Designing a nanobody against a Chitinophaga SMI1/KNR4 protein

The target was a Chitinophaga protein of the SMI1/KNR4 (SUKH-1) family, possibly a single domain of it. The site combined a helical surface bearing acidic and aromatic side chains with neighbouring loops rich in glycine and hydrophobic residues.

Target sequence: MNDLLKKLVSGLDQNPPLTEEQFHTILRDIPVNFPSDYLAYMKEFNGGEGVIGENGRYVRFWPFQELLEANEDYAVDKFAPGLFFIGSDGGDTAIGLKKEEGFFIEVPFIGMSDEEAVERGGTFTDLLIFLSR

Starting nanobody: EVQLVESGGGLVQAGGSLRLFCAASGFISNVIMDAWLRQAPGKRREWVALIQLNGRTAYADSVKDRFTISRDNAKNTVSLQMNSLKPEDTAIYFCARISSDPKPLWGQGTQVTVSS

In silico complex, binder last:
Amino acid sequence: MNDLLKKLVSGLDQNPPLTEEQFHTILRDIPVNFPSDYLAYMKEFNGGEGVIGENGRYVRFWPFQELLEANEDYAVDKFAPGLFFIGSDGGDTAIGLKKEEGFFIEVPFIGMSDEEAVERGGTFTDLLIFLSR
Amino acid sequence: EVQLVESGGGLVQAGGSLRLFCAASGFISNVIMDAWLRQAPGKRREWVALIQLNGRTAYADSVKDRFTISRDNAKNTVSLQMNSLKPEDTAIYFCARISSDPKPLWGQGTQVTVSS
């Protein structure tokens, strides 16, 4: 993980990391081209919850082993088939990626669609910089 | 601690109808959608119907045009109208309430049995 990423997530809690085997098994089933800095974050901290940076927004990044079930529970494939969710702001906004491109997005939970998604960065670090402001 | 309670299950002949209800015992913040799922003996739990707070719905192909999900916001209840029931609809039916926390709140389930 790069030093800026580490600083931006320093205010988040952490989750128990997966074993390398568990992580690879789950990753094989997820239809997303994840940016490498997101994968590095998830390998080390497995998501987290808190404020990004010093005065940023509150976020919840879900544990890696929970991603597929969460996307099924929200029916993301039905309502927004081009998106994959990885977390939220703890309120009305989902945080995710475009499946093919790996660009990070925000989208409303209620009324979610591919069209309503707003791009927030091509890397996880770019997303975190946006959320930190 | 909030609980979901299902009701309206029972025994019905094929071609018949049932209406299931789901009530919450308290307030749940940041509700996104409600769902009905079912689990038949020896099978995995499967998604049946969803309704978002804005009224948008989705249905599994196996129940489309026969089942209707609806929400009564004043009563904080969700219902599932099941028409043209078939023996393959026999299952325990669960309601779920889904918030921005991805851990759904589940009911204990209600049995629906459709006889031929």

All structures and outcomes here were computed rather than measured, with each replacement judged by how a model rated the predicted interface. Numbering is sequential along each chain and follows no antibody scheme. Each round modified the incumbent, the best design up to that point.

Round 1 tried A58G in the binder's CDR2, where alanine lay against target F79. Computed binding stayed about level, and the starting design was kept. Glycine only grazed target K78 and F79, suggesting that the lost methyl group contributed little.

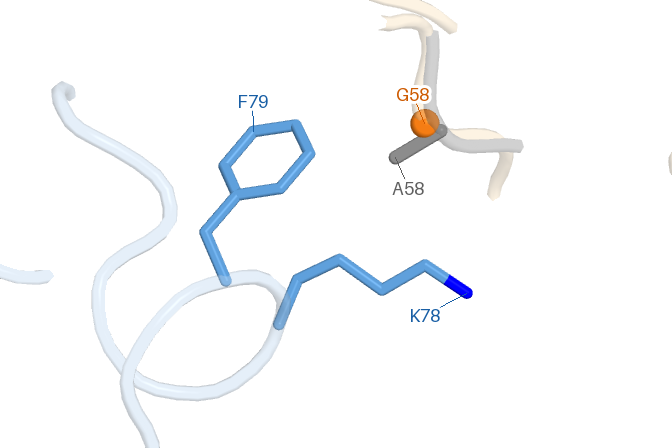
A58G beside target K78 and F79, with the old side chain in gray, the new in orange and target residues in blue. Each close-up shows one of several predicted models, with close polar atoms joined by dashes; the text goes by what most predictions agree on, which may be fewer bonds.

Round 2 made I98P in CDR3, replacing an isoleucine that touched target Y74. The variant ranked far lower. It could not be placed reliably on the target, perhaps because proline restricts the backbone and removes an amide hydrogen at the base of the loop.

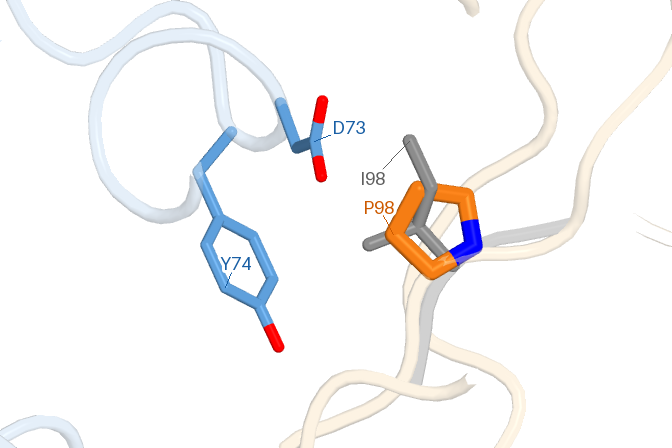
I98P with target D73 and Y74.

In round 3 the replacement was Q52R. This CDR2 glutamine rested on target F79 and hydrogen-bonded to the backbone of target G111. Computed binding went down sharply. No dependable pose emerged, but arginine may have been too long to reproduce that bond.

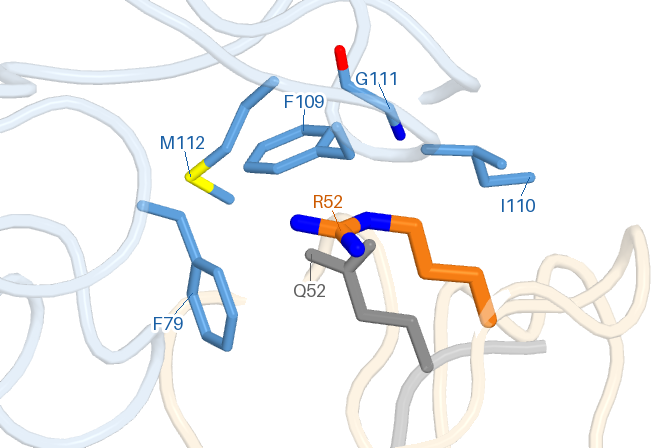
Q52R with target F79 and the loop from F109 to M112.

Round 4 combined L50V+L53N, at CDR2 leucines that contacted target A75 and I110, respectively. The pair ranked about even with the incumbent and was dropped. V50 met target F79, N53 scarcely reached I110, and binder D61 gained a salt bridge to target K78. Gains and losses may have cancelled.

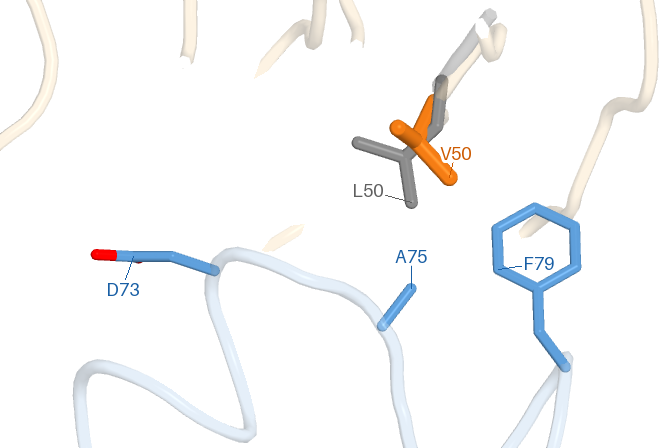
L50V with target D73, A75 and F79.

Round 5 tested Q52W, at the glutamine that spanned target F79 and G111. It came out behind in the prediction. Tryptophan lay against target F79 and I110, but the bond to G111 disappeared, as did one from binder R56 to the backbone of target M112. Hydrophobic bulk apparently could not make up for those bonds.

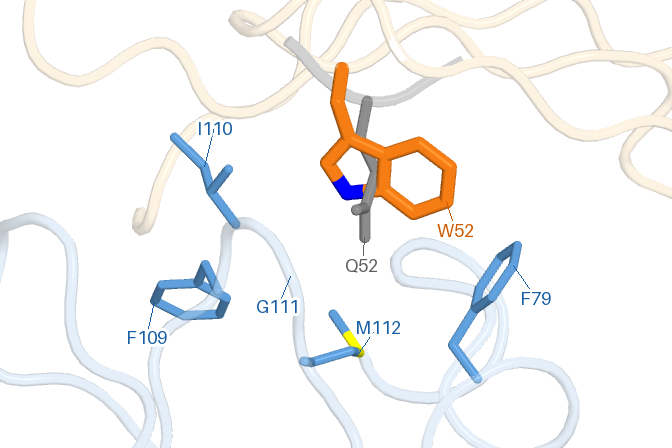
Q52W with target F79, I110, G111 and M112.

Round 6 introduced L50T at the leucine touching target A75. This design ranked higher and became the incumbent. T50 contacted target F79, while W47 of the binder's framework took over A75. Binder D61 paired with target K78, and binder S100 bonded to the backbone of target G91. A smaller side chain may have let the framework settle closer. Of these gains, only the W47 contact had not also appeared in round 4.

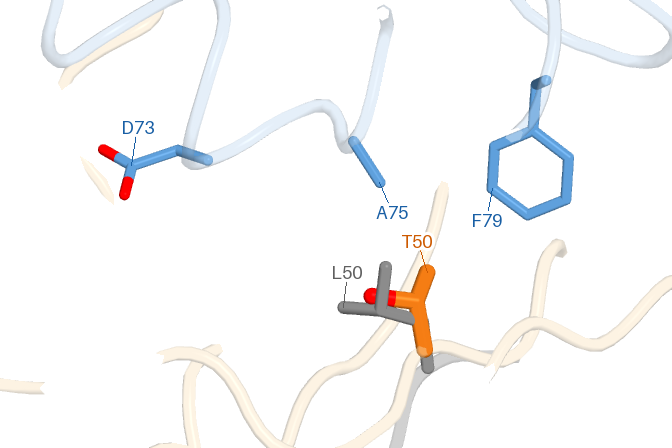
L50T with target D73, A75 and F79.

Round 7 changed CDR3 with I98L+D101G. The isoleucine sat against target D73 and Y74, and the aspartate only brushed target R60 and Y74. Computed binding went up, and both replacements were carried forward. L98 kept the same partners, while the G101 backbone bonded to Y74. Binder S100 gained a backbone bond to target S88, binder R45 reached target E69, and binder P102 reached target E66, although S99 and P102 let go of Y74. Glycine may have freed the loop while removing a negative charge near an acidic helix, but neither replacement was tested alone.

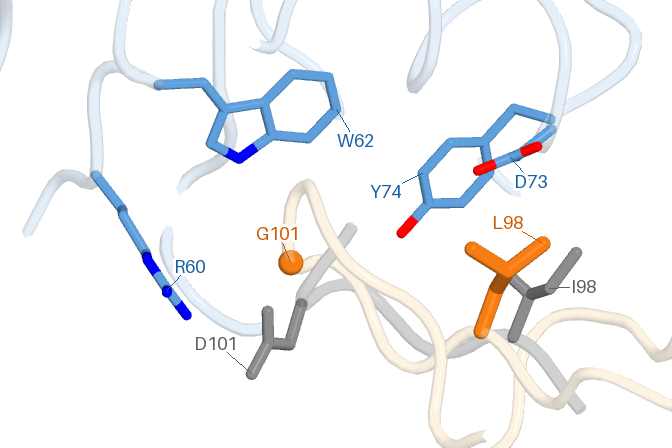
I98L+D101G with target R60, W62, D73 and Y74.

Round 8 paired A58F+S100D. The alanine touched target K78 and F79, and the CDR3 serine hydrogen-bonded to target Y74, S88, G90 and G91. The variant came out far behind. F58 kept alanine's partners, and D100 formed a salt bridge with target R60 but lost the bonds to Y74, G90 and G91. The framework contacts with target A75 and K78 also vanished. Either replacement could have been responsible, and the new salt bridge evidently did not compensate.

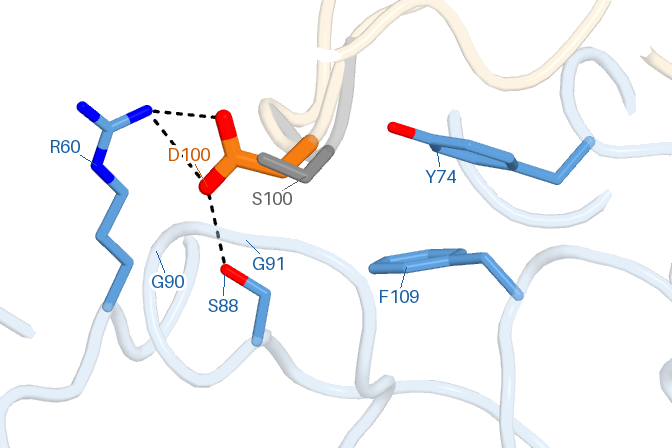
S100D with target R60, Y74, S88, G90 and G91.

Round 9 altered the same hydrogen-bonding serine alone, with S100G. Computed binding went down steeply, and no trustworthy pose was found. The hydroxyl probably anchored CDR3 to target G90 and G91, and a second consecutive glycine may also have left the loop too mobile.

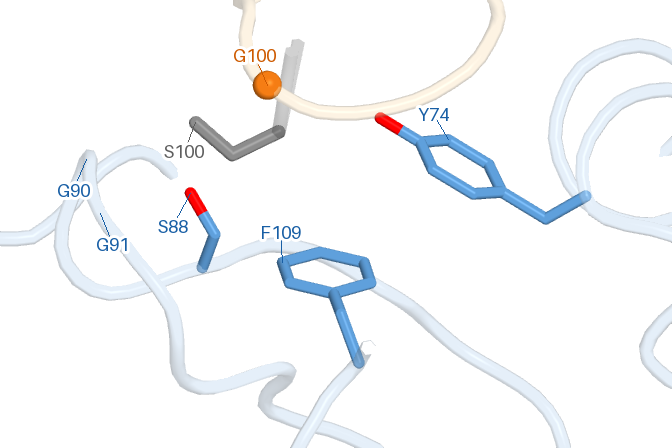
S100G laid onto the earlier design's pose, with target Y74, S88, G90 and G91.

Round 10 tried I32V+T50L. The CDR1 isoleucine contacted target F109, and the threonine contacted target F79. The ranking hardly moved, so the incumbent stayed. V32 touched target F109 and I110, and L50 returned to target A75, which binder W47 gave up. Binder R45 lost target E69 and D73. Since leucine had earlier ranked below threonine, valine may have offset a cost, though this was not isolated.

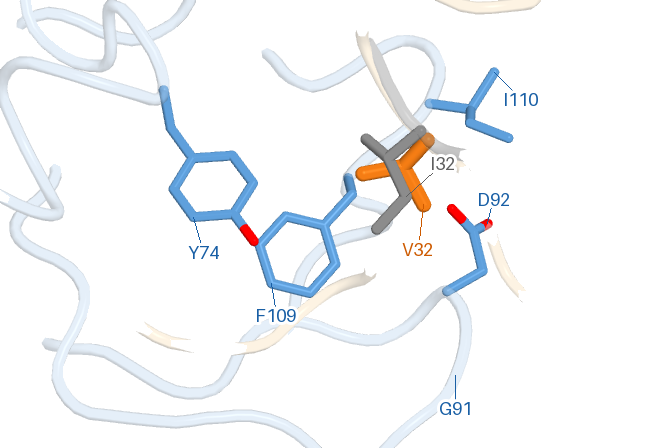
I32V with target Y74, F109 and I110.

Round 11 brought A58M+P102F, at the alanine beside target K78 and F79 and the CDR3 proline resting on target W62 and E66. The design ranked far lower, with no reliable placement. Crowding at either position or a change in loop shape could have explained it.

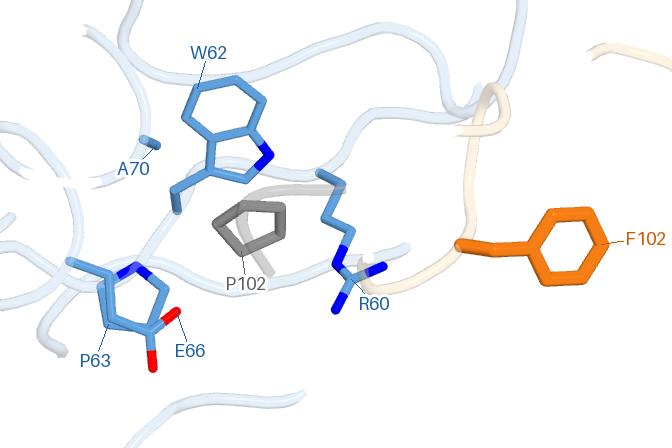
P102F laid onto the earlier design's pose, with target W62, E66 and A70.

Round 12 made I28L in CDR1, where isoleucine had no consistent contact with the target. In the prediction it fell far behind, and its pose was uncertain. Interface contacts did not explain this, although the isoleucine may have supported the shape of CDR1.

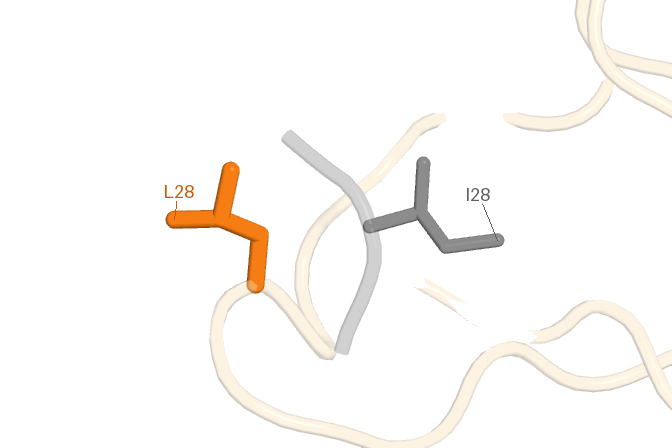
I28L, with no target residue close enough to be drawn.

Round 13 applied Q52V to the glutamine contacting target F79 and the G111 backbone. Computed binding went far down, leaving no credible pose. Arginine, tryptophan and valine had now all ranked below glutamine, suggesting that both its reach and its neutral amide mattered.

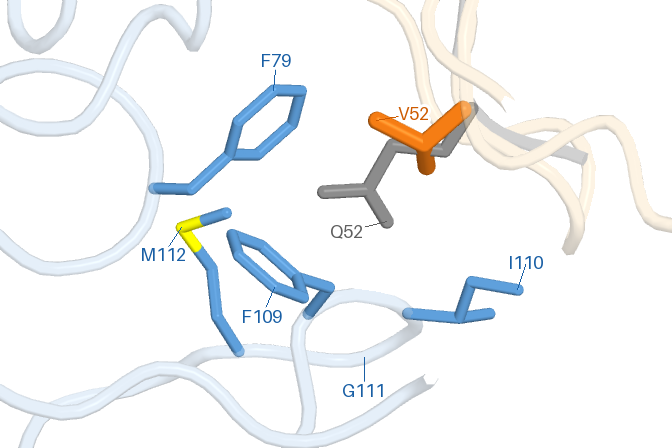
Q52V laid onto the earlier design's pose, with target F79 and F109 to M112.

Round 14 tested M33Q in CDR1, where methionine leaned on target Y74. The variant came out ahead and became the incumbent. Glutamine preserved that contact and added a hydrogen bond to the Y74 backbone, while binder Q52 gained one to the backbone of target F109. A side chain of similar length with a polar tip seemed to fill the same space while satisfying a backbone group.

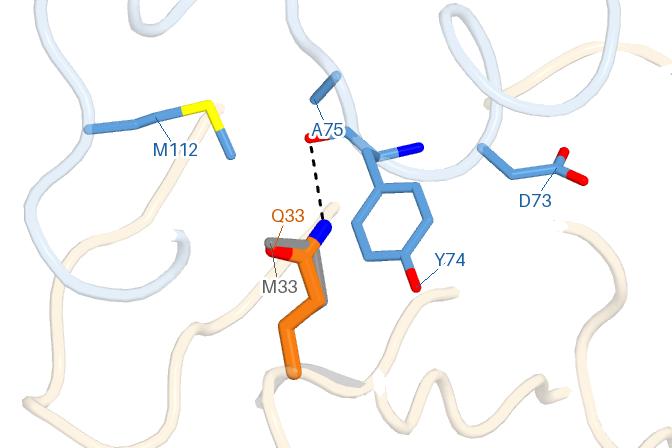
M33Q with target D73, Y74, A75 and M112.

In round 15, T50I replaced the threonine next to target F79. It ranked much lower. Isoleucine touched both A75 and F79 on the target, so lost contacts did not account for the result. Its larger branched shape may have fitted poorly, although leucine had been tolerated alongside I32V, so size alone was an incomplete explanation.

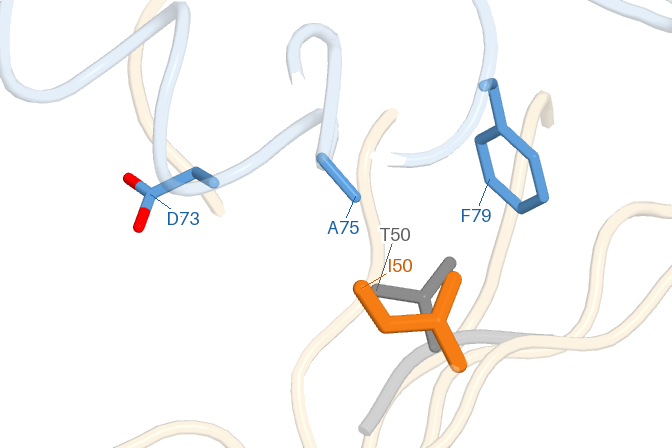
T50I with target D73, A75 and F79.

Round 16 made P102E at the proline lying on target W62 and E66. Computed binding went down a long way. Glutamate merely skimmed target R60 and Y74, and CDR3 rearranged its hydrogen bonds, with binder S100 losing those to target Y74, S88 and G90. Loss of the rigid ring probably unsettled the loop, and repulsion from target E66 may have added to the cost.

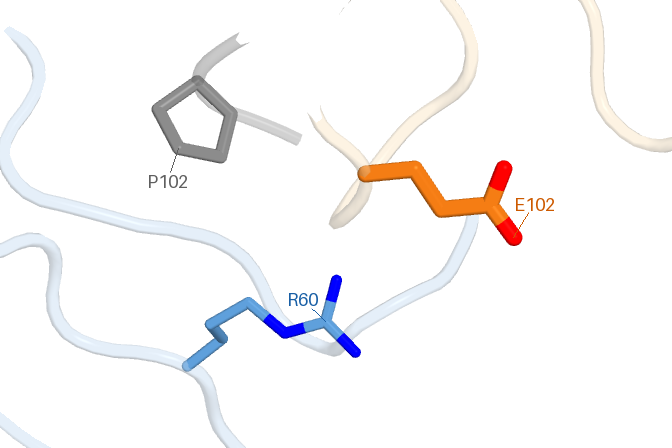
P102E near target R60, with the old binder laid onto the new pose.

Round 17 tried P102S, again at the proline against target W62 and E66. This variant came out far behind and had no dependable pose. Because serine is small and neutral, the result pointed to the loss of proline itself as the likely cause.

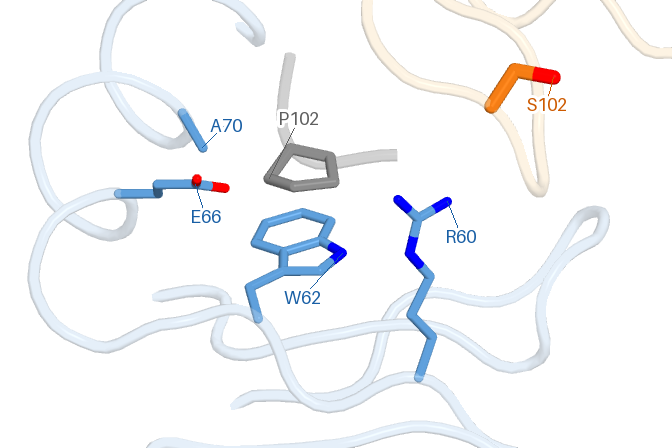
P102S laid onto the earlier design's pose, with target R60, W62, E66 and A70.

The best design was the incumbent from round 14, carrying M33Q+L50T+I98L+D101G. It ranked far higher than the start, and its interface was predicted with confidence.

Final nanobody: EVQLVESGGGLVQAGGSLRLFCAASGFISNVIQDAWLRQAPGKRREWVATIQLNGRTAYADSVKDRFTISRDNAKNTVSLQMNSLKPEDTAIYFCARLSSGPKPLWGQGTQVTVSS

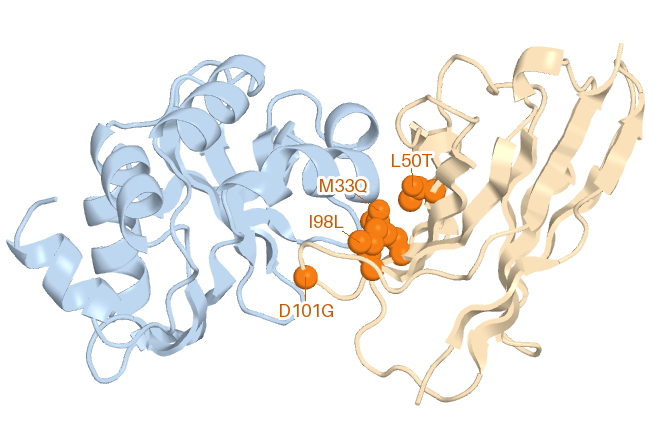
The final complex, with the target in pale blue, the binder in pale orange and side chains that differ from the start as orange spheres.

Overall, the predictions favored a binder that surrounded target Y74 and F79 while offering neutral polar groups to the target's backbone. On the binder, that meant glutamine at 33 for target Y74, glutamine at 52 for target F109 and G111, and serine at 100 for target G90. CDR3 did best with proline at 102 against target W62 and E66, and with leucine at 98 and glycine at 101 taken together. A compact threonine at 50 suited target F79 and accompanied a broad framework contact, with binder W47 on target A75 and salt bridges from binder R45 and D61 to target E69 and K78.

The predictions disfavored every tested departure from binder Q52, S100 and P102, as well as proline at 98, isoleucine at 50 and even the conservative I28L outside the interface. Large residues at binder position 58 remained unresolved, because they were tried only alongside changes at sensitive CDR3 positions.